# Mutating an antibody Fv against 8-oxo-dGTP diphosphatase

The target was 8-oxo-dGTP diphosphatase from Candidatus Woykebacteria: MENLKKQITIVLGCLIKDQKVLLDQRNEPECPDAHLKWELPGGKIEFGETPTQAIEREFLEETGIKVRAKKVINYARSSVWDYEWGQNHVNVFAFECEYIGESEFPLDHRIEKIAWVDLTKLKELPTLPGTVETVTICAGKP

The starting Fv, with VH and VL each numbered sequentially: VH: EVQLQQSGPELVKPGASVKISCKASGYDLDSDDVNWMKQSPEKSLEWIGEINTDYGIATDNQKFKAKATLTVDKSSSTAYMQLKSLTSEDSAVYYCARKGLAYWGQGTSVTVSS VL: DIVLTQSPASLAVSLGQRATISCRASESLIKNKFNYLQWYQQKPGQPPKVLIYAASKLASGVPARFSGSGSGTDFSLNIHPVEEDDIAMYFCQQGKYLPFTFGGGTKLEIK

Structure prediction before any mutation:
């Protein structure tokens, strides 16, 4: 019996403006753990991309907002997810992002909503694991 | 750049099943969704469904739920579509596409002859 | 399901002139302030190729003589000037909600 094991890296972008963070809501009914959960924009690093190239591309594709990745947020995390084919080890990094414009439309149907969420309301939303912590660090002044 | 290679044409009898493959090359696409489309002889296009290549989770168009089964082989990064209980109405060209519907395979002709 | 109605089904245009293809959606294609409408070109024996995404954004490598306009439920693809290489079928497609749906297609010919 084969249990295939894969490892990937996901990058996320934390864009805060006027005390609000930009989040998206996933439309993935076939994945109950993610469906209708709110998360930071982001996705898998494609072959040949740097982490900052990946998040700048993904942020634009998902939201239509152009950002520049700044520094990495000191809250890297990982988890292992079980699937019929085996296991997927997901490593997640997040970047503070700076708004630089709006220039393209998102085409990703898996995004149900995009919203600027007031930082004081963040804990009231169903979010993917680590979202609240990442945003809190990004918004905090260490 | 994504390059999608589909399996070759199929000539089959009514009631048979076929399995069409779609393999990506050029770079690793493990996290991309693969979409499948049918183009009938009248040139109309219909979306059959999509499958996530990382998770193997499919979303099917209800119209094709009983006809098509979408799967992936994670080890080879190959997506498959199986069409079952074929009739002449299933004769068409079938396409896979990735990055939404931005990159299309060359198409696989399925001809169901009675 | 979102229904897309294209017109005309067939169009003959002289070289150098303007071709206009219409696509009407059964409901608004706006989600999160974006129009989820794409245009494709399909030459004989080839797969479709994206020309326009988000109603009006020209895809990479597509000549500027192609343009898209419209919002909500009414959209147009314009080709000006029409060249011999433009002989093809043209489709609109919505990506707002599953199932993705396509228009019936428009055959462009040179008269």
């Amino acid at each position: 019996m084969e249990n295939l094991k894969k490892q990937i890296t996901i990058v996320l972008g934390c864009l805060i403006k006027d005390q609000k963070v930009l989040l998206d809501q996933r439309n993935e009914p076939e994945c109950p753990d993610a469906h209708l959960k709110w998360e930071l924009p982001g996705g898998k690093i494609e072959f040949g991309e740097t982490p900052t190239q990946a998040i700048e591309r993904e942020f634009l594709e998902e939201t239509g907002i152009k950002v520049r990745a700044k520094k990495v947020i000191n809250y890297a995390r990982s988890s292992v997810w079980d699937y019929e084919w085996g296991q997927n080890h997901v490593n997640v990094f997040a970047f503070e992002c700076e708004y630089i414009g709006e220039s393209e439309f998102p085409l990703d149907h898996r995004i149900e909503k995009i919203a600027w969420v007031d930082l004081t309301k963040l804990k009231e939303l169903p979010t993917l694991p680590g979202t609240v912590e990442t945003v809190t660090i990004c918004a905090g002044k260490p | 750049e994504v390059q999608l290679q589909q399996s070759g044409p199929e000539l089959v009898k009514p009631g048979a099943s076929v399995k069409i493959s779609c393999k990506a090359s050029g770079y690793d696409l493990d996290s991309d969704d693969v979409n499948w489309m049918k183009q009938s002889p009248e040139k109309s296009l219909e979306w059959i469904g999509e499958i996530n290549t990382d998770y193997g989770i499919a979303t099917d168009n209800q119209k094709f739920k009983a006809k098509a089964t979408l799967t992936v082989d994670k080890s080879s990064s190959t997506a498959y579509m199986q069409l079952k209980s074929l009739t002449s109405e299933d004769s068409a060209v079938y396409y896979c596409a990735r990055k939404g519907l931005a990159y299309w395979g060359q198409g696989t002709s399925v001809t169901v002859s009675s | 399901d979102i229904v897309l109605t294209q017109s005309p089904a067939s169009l003959a245009v002289s070289l150098g002139q303007r071709a206009t293809i219409s696509c009407r959606a059964s409901e608004s294609l706006i989600k999160n302030k974006f129009n989820y409408l794409q245009w494709y070109q399909q030459k004989p024996g080839q797969p479709p190729k994206v020309l326009i995404y988000a109603a009006s954004k020209l895809a990479s490598g597509v000549p500027a003589r192609f343009s898209g306009s419209g919002s909500g439920t009414d959209f147009s693809l314009n080709i000006h000037p029409v060249e011999e290489d433009d002989i093809a079928m043209y489709f609109c497609q919505q990506g707002k909600y599953l199932p993705f749906t396509f228009g019936g297609g428009t055959k462009l010919e040179i008269k």

Every structure and every verdict on binding below came from computation rather than from experiment.

## Round 1: VL Y53R

The framework mutation VL Y53R was predicted to be advantageous and became the running best. The tyrosine had only grazed target E104, whereas the arginine lay against target F105, and VL F34 gained contact with E104. Arginine's flexible stem and flat, charged tip can suit an aromatic neighbour, which may explain the gain.

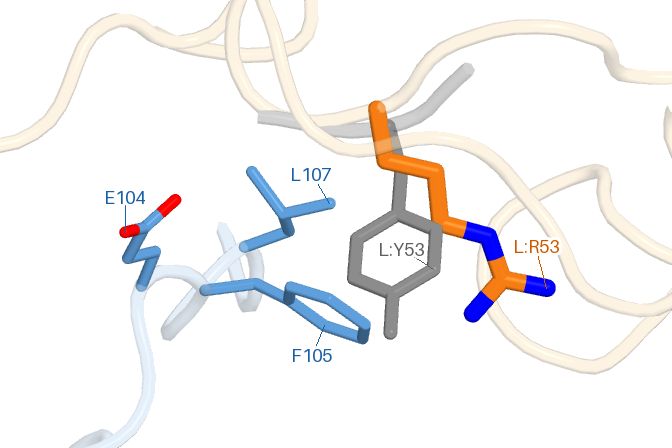
VL Y53R, with the old side chain in gray, the new one in orange and target E104, F105 and L107 in blue. Only one of the repeated predictions is pictured each time, with dashes for its possible hydrogen bonds; only those that persist from model to model count as bonds in the text.

## Round 2: VL F34I and S56R

Combining VL F34I with S56R was predicted to be damaging, so neither was kept. In CDR-L1, F34 had covered target E104, F105 and P106, while isoleucine met F105 and L107. In CDR-L2, arginine lost the serine's faint contact with target E104 and found no lasting partner. Either change could have been responsible.

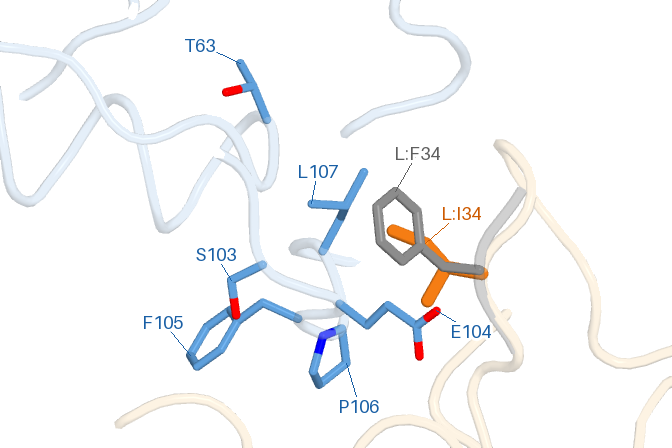
VL F34I beside target E104, F105, P106 and L107.

## Round 3: VL K57Y and L98Y

The prediction for VL K57Y with L98Y was that they were severely damaging. K57 had skimmed target E104 and F105, and L98, in CDR-L3, had rested against target H109. The variant could not be placed reliably on the target, leaving its contacts unknown. A bulky ring may have fitted poorly at either site.

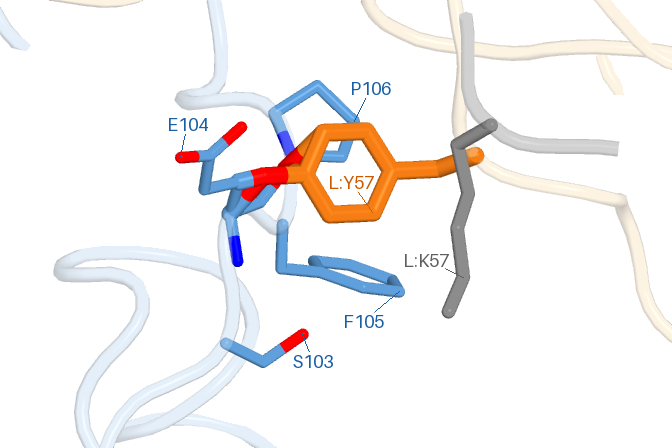
VL K57Y near target E104, F105 and P106.

## Round 4: VH D54E

On its own, VH D54E in CDR-H2 was predicted to be damaging, and the running best stood. The aspartate had brushed target K44, Y83 and W85, and the longer glutamate formed a salt bridge with K44. Elsewhere, VL A54 gained contact with target F105 while VL F34 lost target E104. These contacts do not clearly explain the decline, but a new salt bridge evidently did not guarantee a better design.

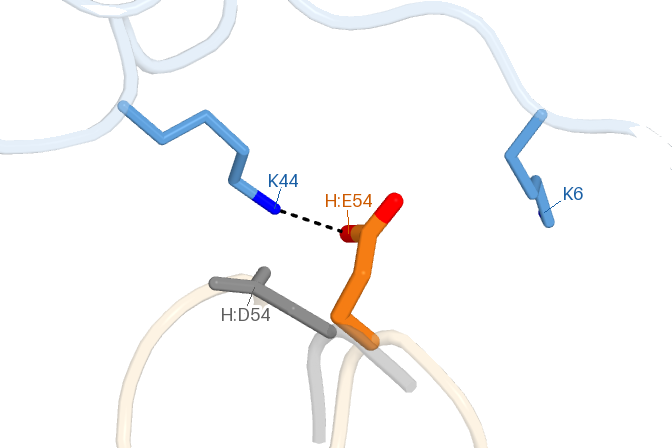
VH D54E with target K6 and K44, the old binder laid onto the new pose.

## Round 5: VH I57K and VL K31F

VH I57K together with VL K31F was predicted to be highly damaging. VH I57, in CDR-H2, had made only glancing contact with target E30, but VL K31, in CDR-L1, had hydrogen-bonded to the backbone of target H109 and I111. No dependable binding arrangement emerged. A phenylalanine side chain cannot donate those bonds, though the new VH charge may also have mattered.

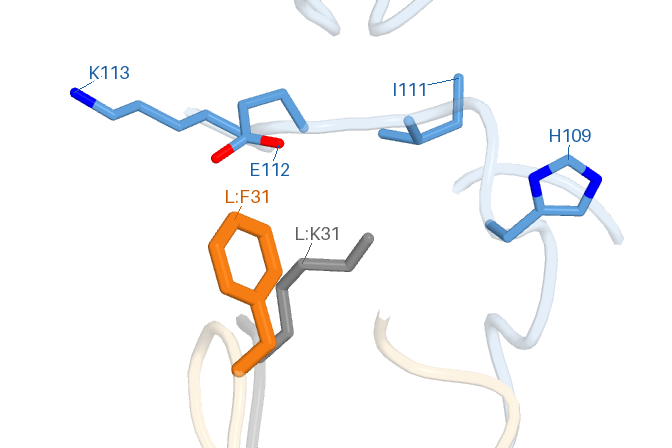
VL K31F laid onto the earlier design's pose, beside target H109, I111, E112 and K113.

## Round 6: VH S31G and VL K31Y

Pairing VH S31G with VL K31Y was also predicted to be strongly damaging. VH S31, in CDR-H1, had sat against target K44 and hydrogen-bonded to target E46, while VL K31 had held the target backbone. The variant's position was too uncertain to read contacts from. Glycine removed a hydroxyl and tyrosine replaced a flexible, charged donor, so both chains may have lost polar anchors.

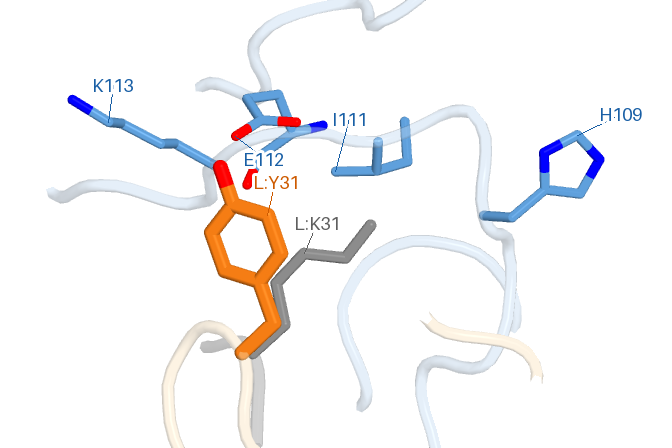
VL K31Y superimposed on the earlier design's pose, with target H109, I111, E112 and K113.

## Round 7: VL F34Y and K57N

VL F34Y and K57N were predicted to be tolerated, about level with the running best, and were not carried forward. Tyrosine kept the phenylalanine's contacts with target F105 and P106 but dropped E104. Asparagine settled against F105, which the lysine had only skimmed, and VL A54 joined it there. These modest gains and losses may have cancelled out.

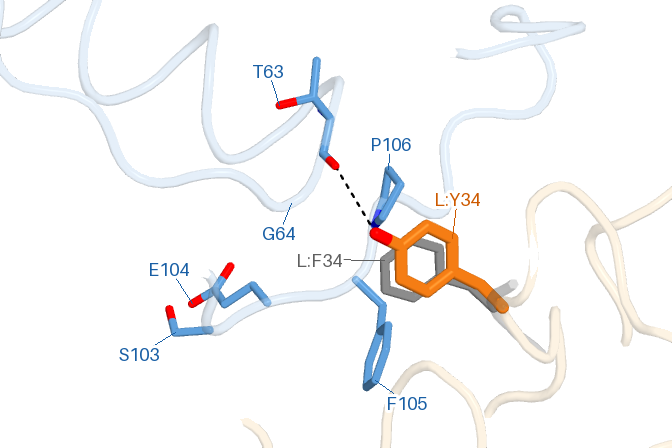
VL F34Y among target T63, G64, E104, F105 and P106.

## Round 8: VL Y36R and R53Y

Introducing VL Y36R alongside the reversion R53Y was predicted to be very damaging. Y36, in CDR-L1, had leaned on target L107, and R53 on target F105. No trustworthy complex was obtained afterwards. The reversion undid the gain of round 1, and a charge beside a leucine may have been unwelcome too, but their shares could not be separated.

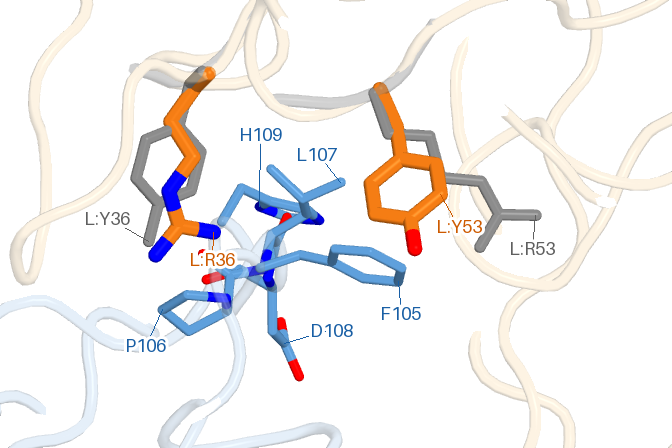
VL Y36R and R53Y laid onto the earlier design's pose, along target F105 to H109.

## Round 9: VL S56L and L98N

A severely damaging effect was predicted for VL S56L with L98N. S56 had scarcely reached target E104, while L98 had offered a nonpolar surface to target H109. The variant had no well-defined placement. Making position 98 polar could have weakened that packing, and a greasy leucine may have been a poor neighbour for the target's glutamate.

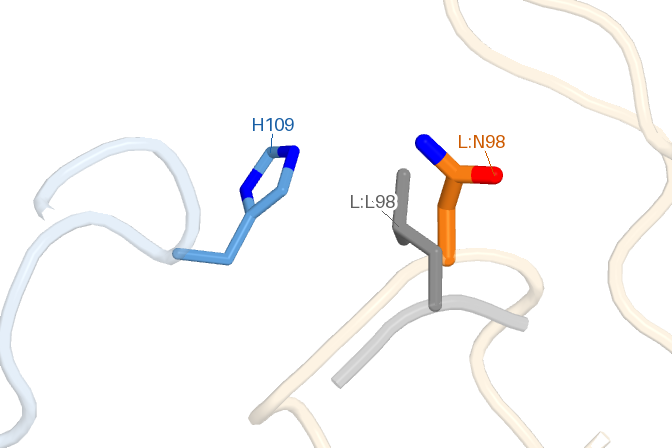
VL L98N next to target H109.

## Round 10: VH E50H and VL K31H

The histidine pair, VH E50H and VL K31H, was predicted to be heavily damaging. VH E50, in CDR-H2, had hydrogen-bonded to target H109, and VL K31 to the backbone of target H109 and I111. The modelled Fv no longer docked convincingly. Histidine is mostly neutral and less flexible than either residue, so it may have loosened the hold of both chains on the same loop.

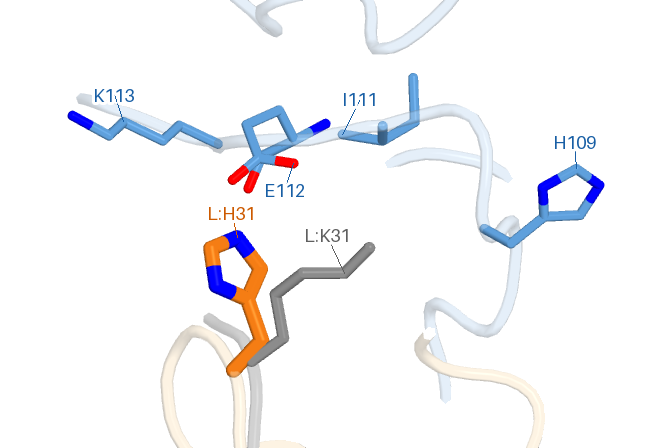
VL K31H overlaid on the earlier design's pose, near target H109, I111, E112 and K113.

## Round 11: VL N32S and G95D

VL N32S plus G95D came out as strongly damaging in the prediction. N32, in CDR-L1, had hydrogen-bonded to the backbone of target E112 and I114 and nestled against K113 and I114. G95, in CDR-L3, had lain just within reach of target H109. With no reliable structure for the variant, a serine too short to reach the strand and an awkwardly placed aspartate both remained possible causes.

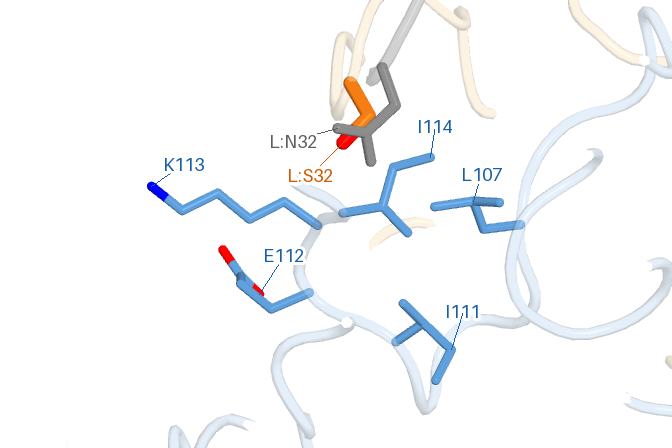
VL N32S with target L107, I111, E112, K113 and I114.

## Round 12: VL K96E

The single mutation VL K96E in CDR-L3 was predicted to be severely damaging. The lysine had made only marginal contact with target H109, yet the variant could not be positioned with any certainty. That contact does not explain so large an effect. Reversing the charge might have disturbed the CDR's shape or repelled acidic residues on the target.

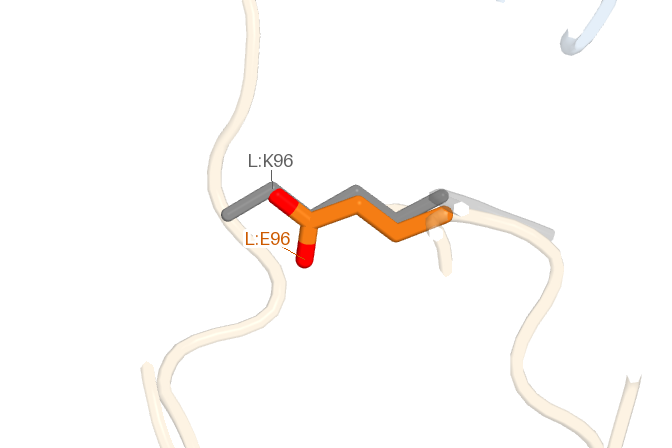
VL K96E, with no target residue close enough to be drawn.

## Round 13: VH S31G and VL N32H

Together, VH S31G and VL N32H were predicted to be damaging, leaving the round 1 design as the running best. Glycine lost the hydrogen bond to target E46 and only grazed K44. Histidine contacted target L107 and E112 as well as K113 and I114, but its backbone bonds went to E112 and K113 rather than E112 and I114. The shifted bonding or the missing serine may have outweighed the broader packing.

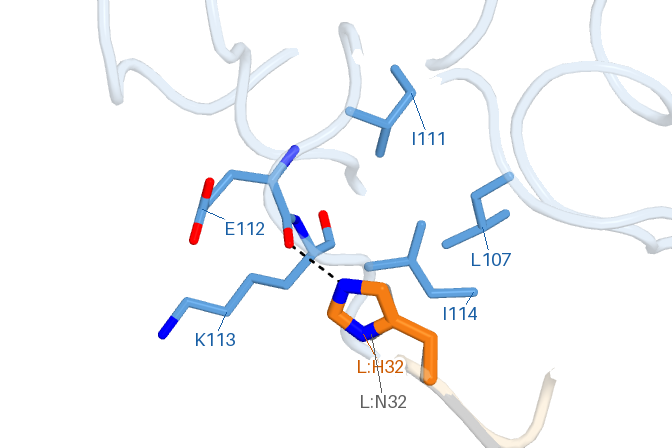
VL N32H against target L107, E112, K113 and I114.

## Round 14: VH Y55R and VL Y36Q

VH Y55R with VL Y36Q was predicted to be advantageous, and both entered the running best. In CDR-H2, arginine kept the tyrosine's contact with target Y83, added C31 and formed a salt bridge with E28, although it approached the positive target R26. Glutamine exchanged packing against target L107 for a hydrogen bond to its backbone.

Elsewhere, VH D54 closed on target Y83, VL A54 met target F105, and VH K99 formed a salt bridge with target E46 as VH S31 lost its bond there. Better polar pairing plausibly helped, but neither mutation was tested alone.

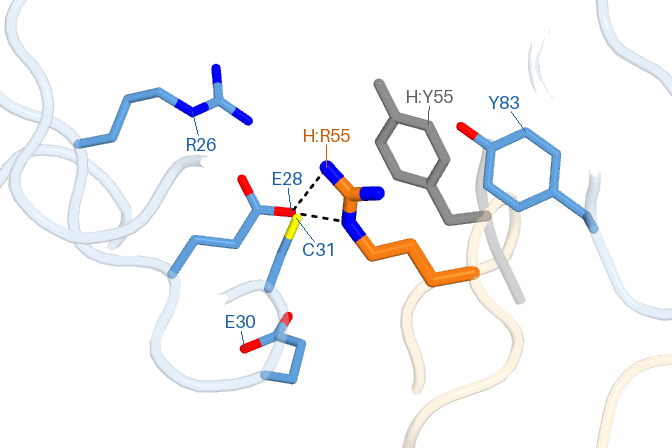
VH Y55R among target R26, E28, E30, C31 and Y83.

## Round 15: VH L29Y and VL G95D

Against the new running best, VH L29Y with VL G95D was predicted to be damaging. VH L29, in CDR-H1, had rested on target F47, whereas tyrosine made no persistent contact. The aspartate merely brushed target L107 and H109, little more than the glycine had done. New contacts from VH Y27 to target F47, VL Q36 to target L107 and VL K57 to target E104 did not compensate. The displaced leucine or an unpaired charge may have been the cost.

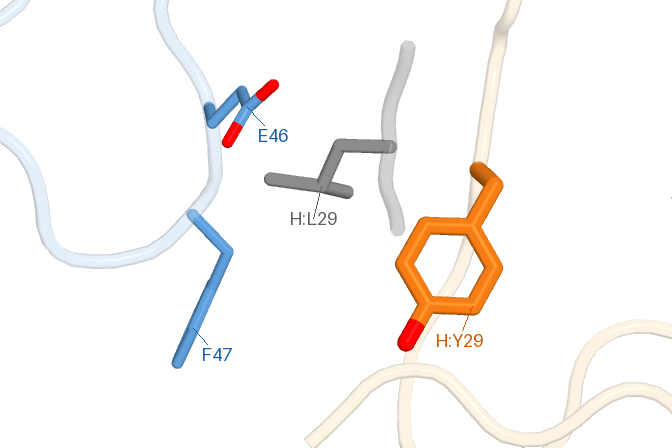
VH L29Y beside target E46 and F47.

## Round 16: VH D54E and G56V

An advantageous result was predicted for VH D54E with G56V, and both CDR-H2 mutations were carried forward. Glutamate retained the aspartate's packing against target Y83 and its backbone hydrogen bond to W85, and added hydrogen bonds to target Y83 and N88. Valine lightly touched W85, where glycine had had no regular partner. VH N52 also gained a hydrogen bond to target E30, while VH K99 came close to the like charge of target R57.

D54E alone had been damaging in round 4, when it paired with target K44. The valine, the round 14 mutations or both may have steered it toward more suitable partners.

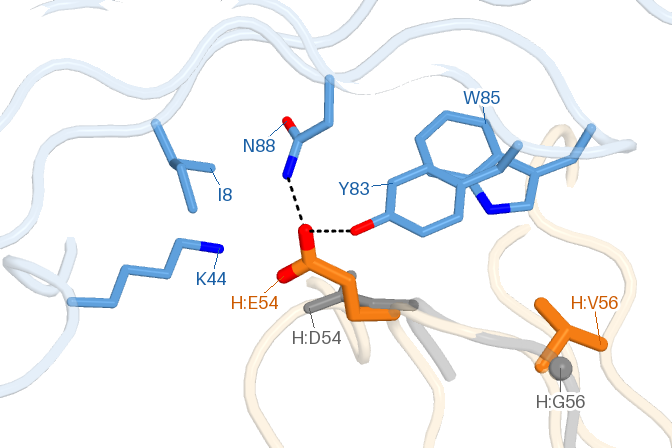
VH D54E and G56V with target I8, K44, Y83, W85 and N88.

## Round 17: VH G100N

VH G100N in CDR-H3 was predicted to be tolerated but essentially neutral, so the running best did not change. Glycine had made no stable contact, and asparagine only skirted target P106, L107 and D108. There seemed to be room for this side chain but little for it to grip.

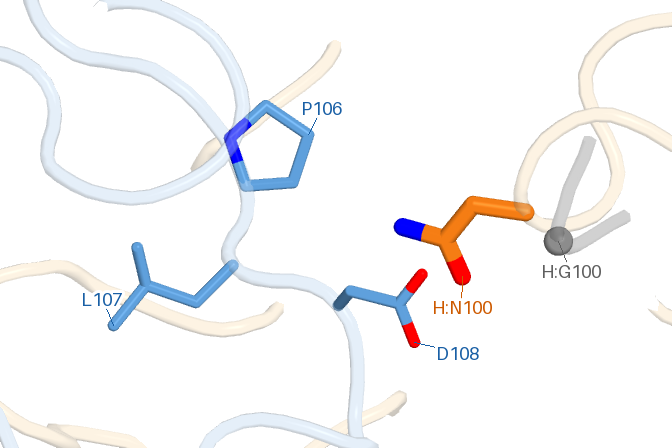
VH G100N near target P106, L107 and D108.

## The final design

The overall best was the round 16 design, carrying VH D54E, Y55R and G56V with VL Y36Q and Y53R. Together they were predicted to be highly advantageous relative to the start, and the interface was modelled with confidence.

Its sequence: VH: EVQLQQSGPELVKPGASVKISCKASGYDLDSDDVNWMKQSPEKSLEWIGEINTERVIATDNQKFKAKATLTVDKSSSTAYMQLKSLTSEDSAVYYCARKGLAYWGQGTSVTVSS VL: DIVLTQSPASLAVSLGQRATISCRASESLIKNKFNQLQWYQQKPGQPPKVLIRAASKLASGVPARFSGSGSGTDFSLNIHPVEEDDIAMYFCQQGKYLPFTFGGGTKLEIK

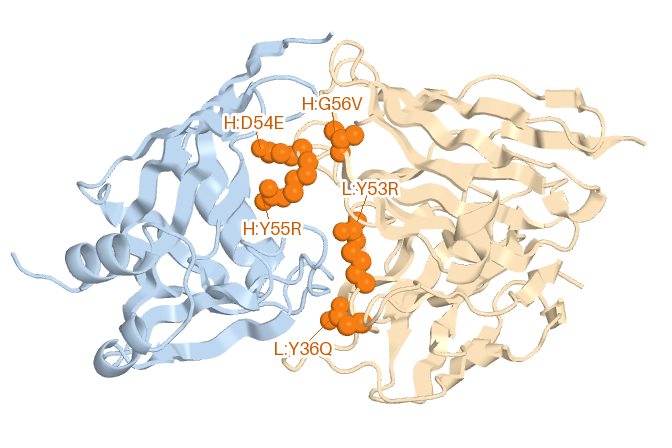
The whole final complex, with the target in pale blue, the binder in pale orange and side chains that differ from the start as orange spheres.

## What this target wants from a binder

The predictions favored a mix of backbone hydrogen bonds and packing along target E104 to I114. Lysine at VL 31, asparagine at VL 32 and glutamine at VL 36 supplied the bonds. An aromatic ring at VL 34, arginine at VL 53 and the small VL A54 covered target E104 to P106. Nonpolar VL L98 and F100 lay against target H109, while acidic VH D33 and E50 paired with target R110, and E50 also bonded to H109.

In CDR-H2, the predictions favored long polar side chains: arginine at VH 55 for target E28, and glutamate at VH 54 for target Y83 and N88, the latter only in a design that also had VH R55, VH V56 and VL Q36. Charge pairing extended to VH D28 and D30 with target K6, and to VH K99 with target E46.

The clearest thing to avoid was glutamate at VL 96. Rings at VL 31, replacements for VL N32, S56 or L98, aspartate at VL 95 and glycine at VH 31 were also disfavored whenever tried, though always alongside another mutation. Extra contacts alone did not ensure better predicted binding, and a mutation's value could depend on the residues around it.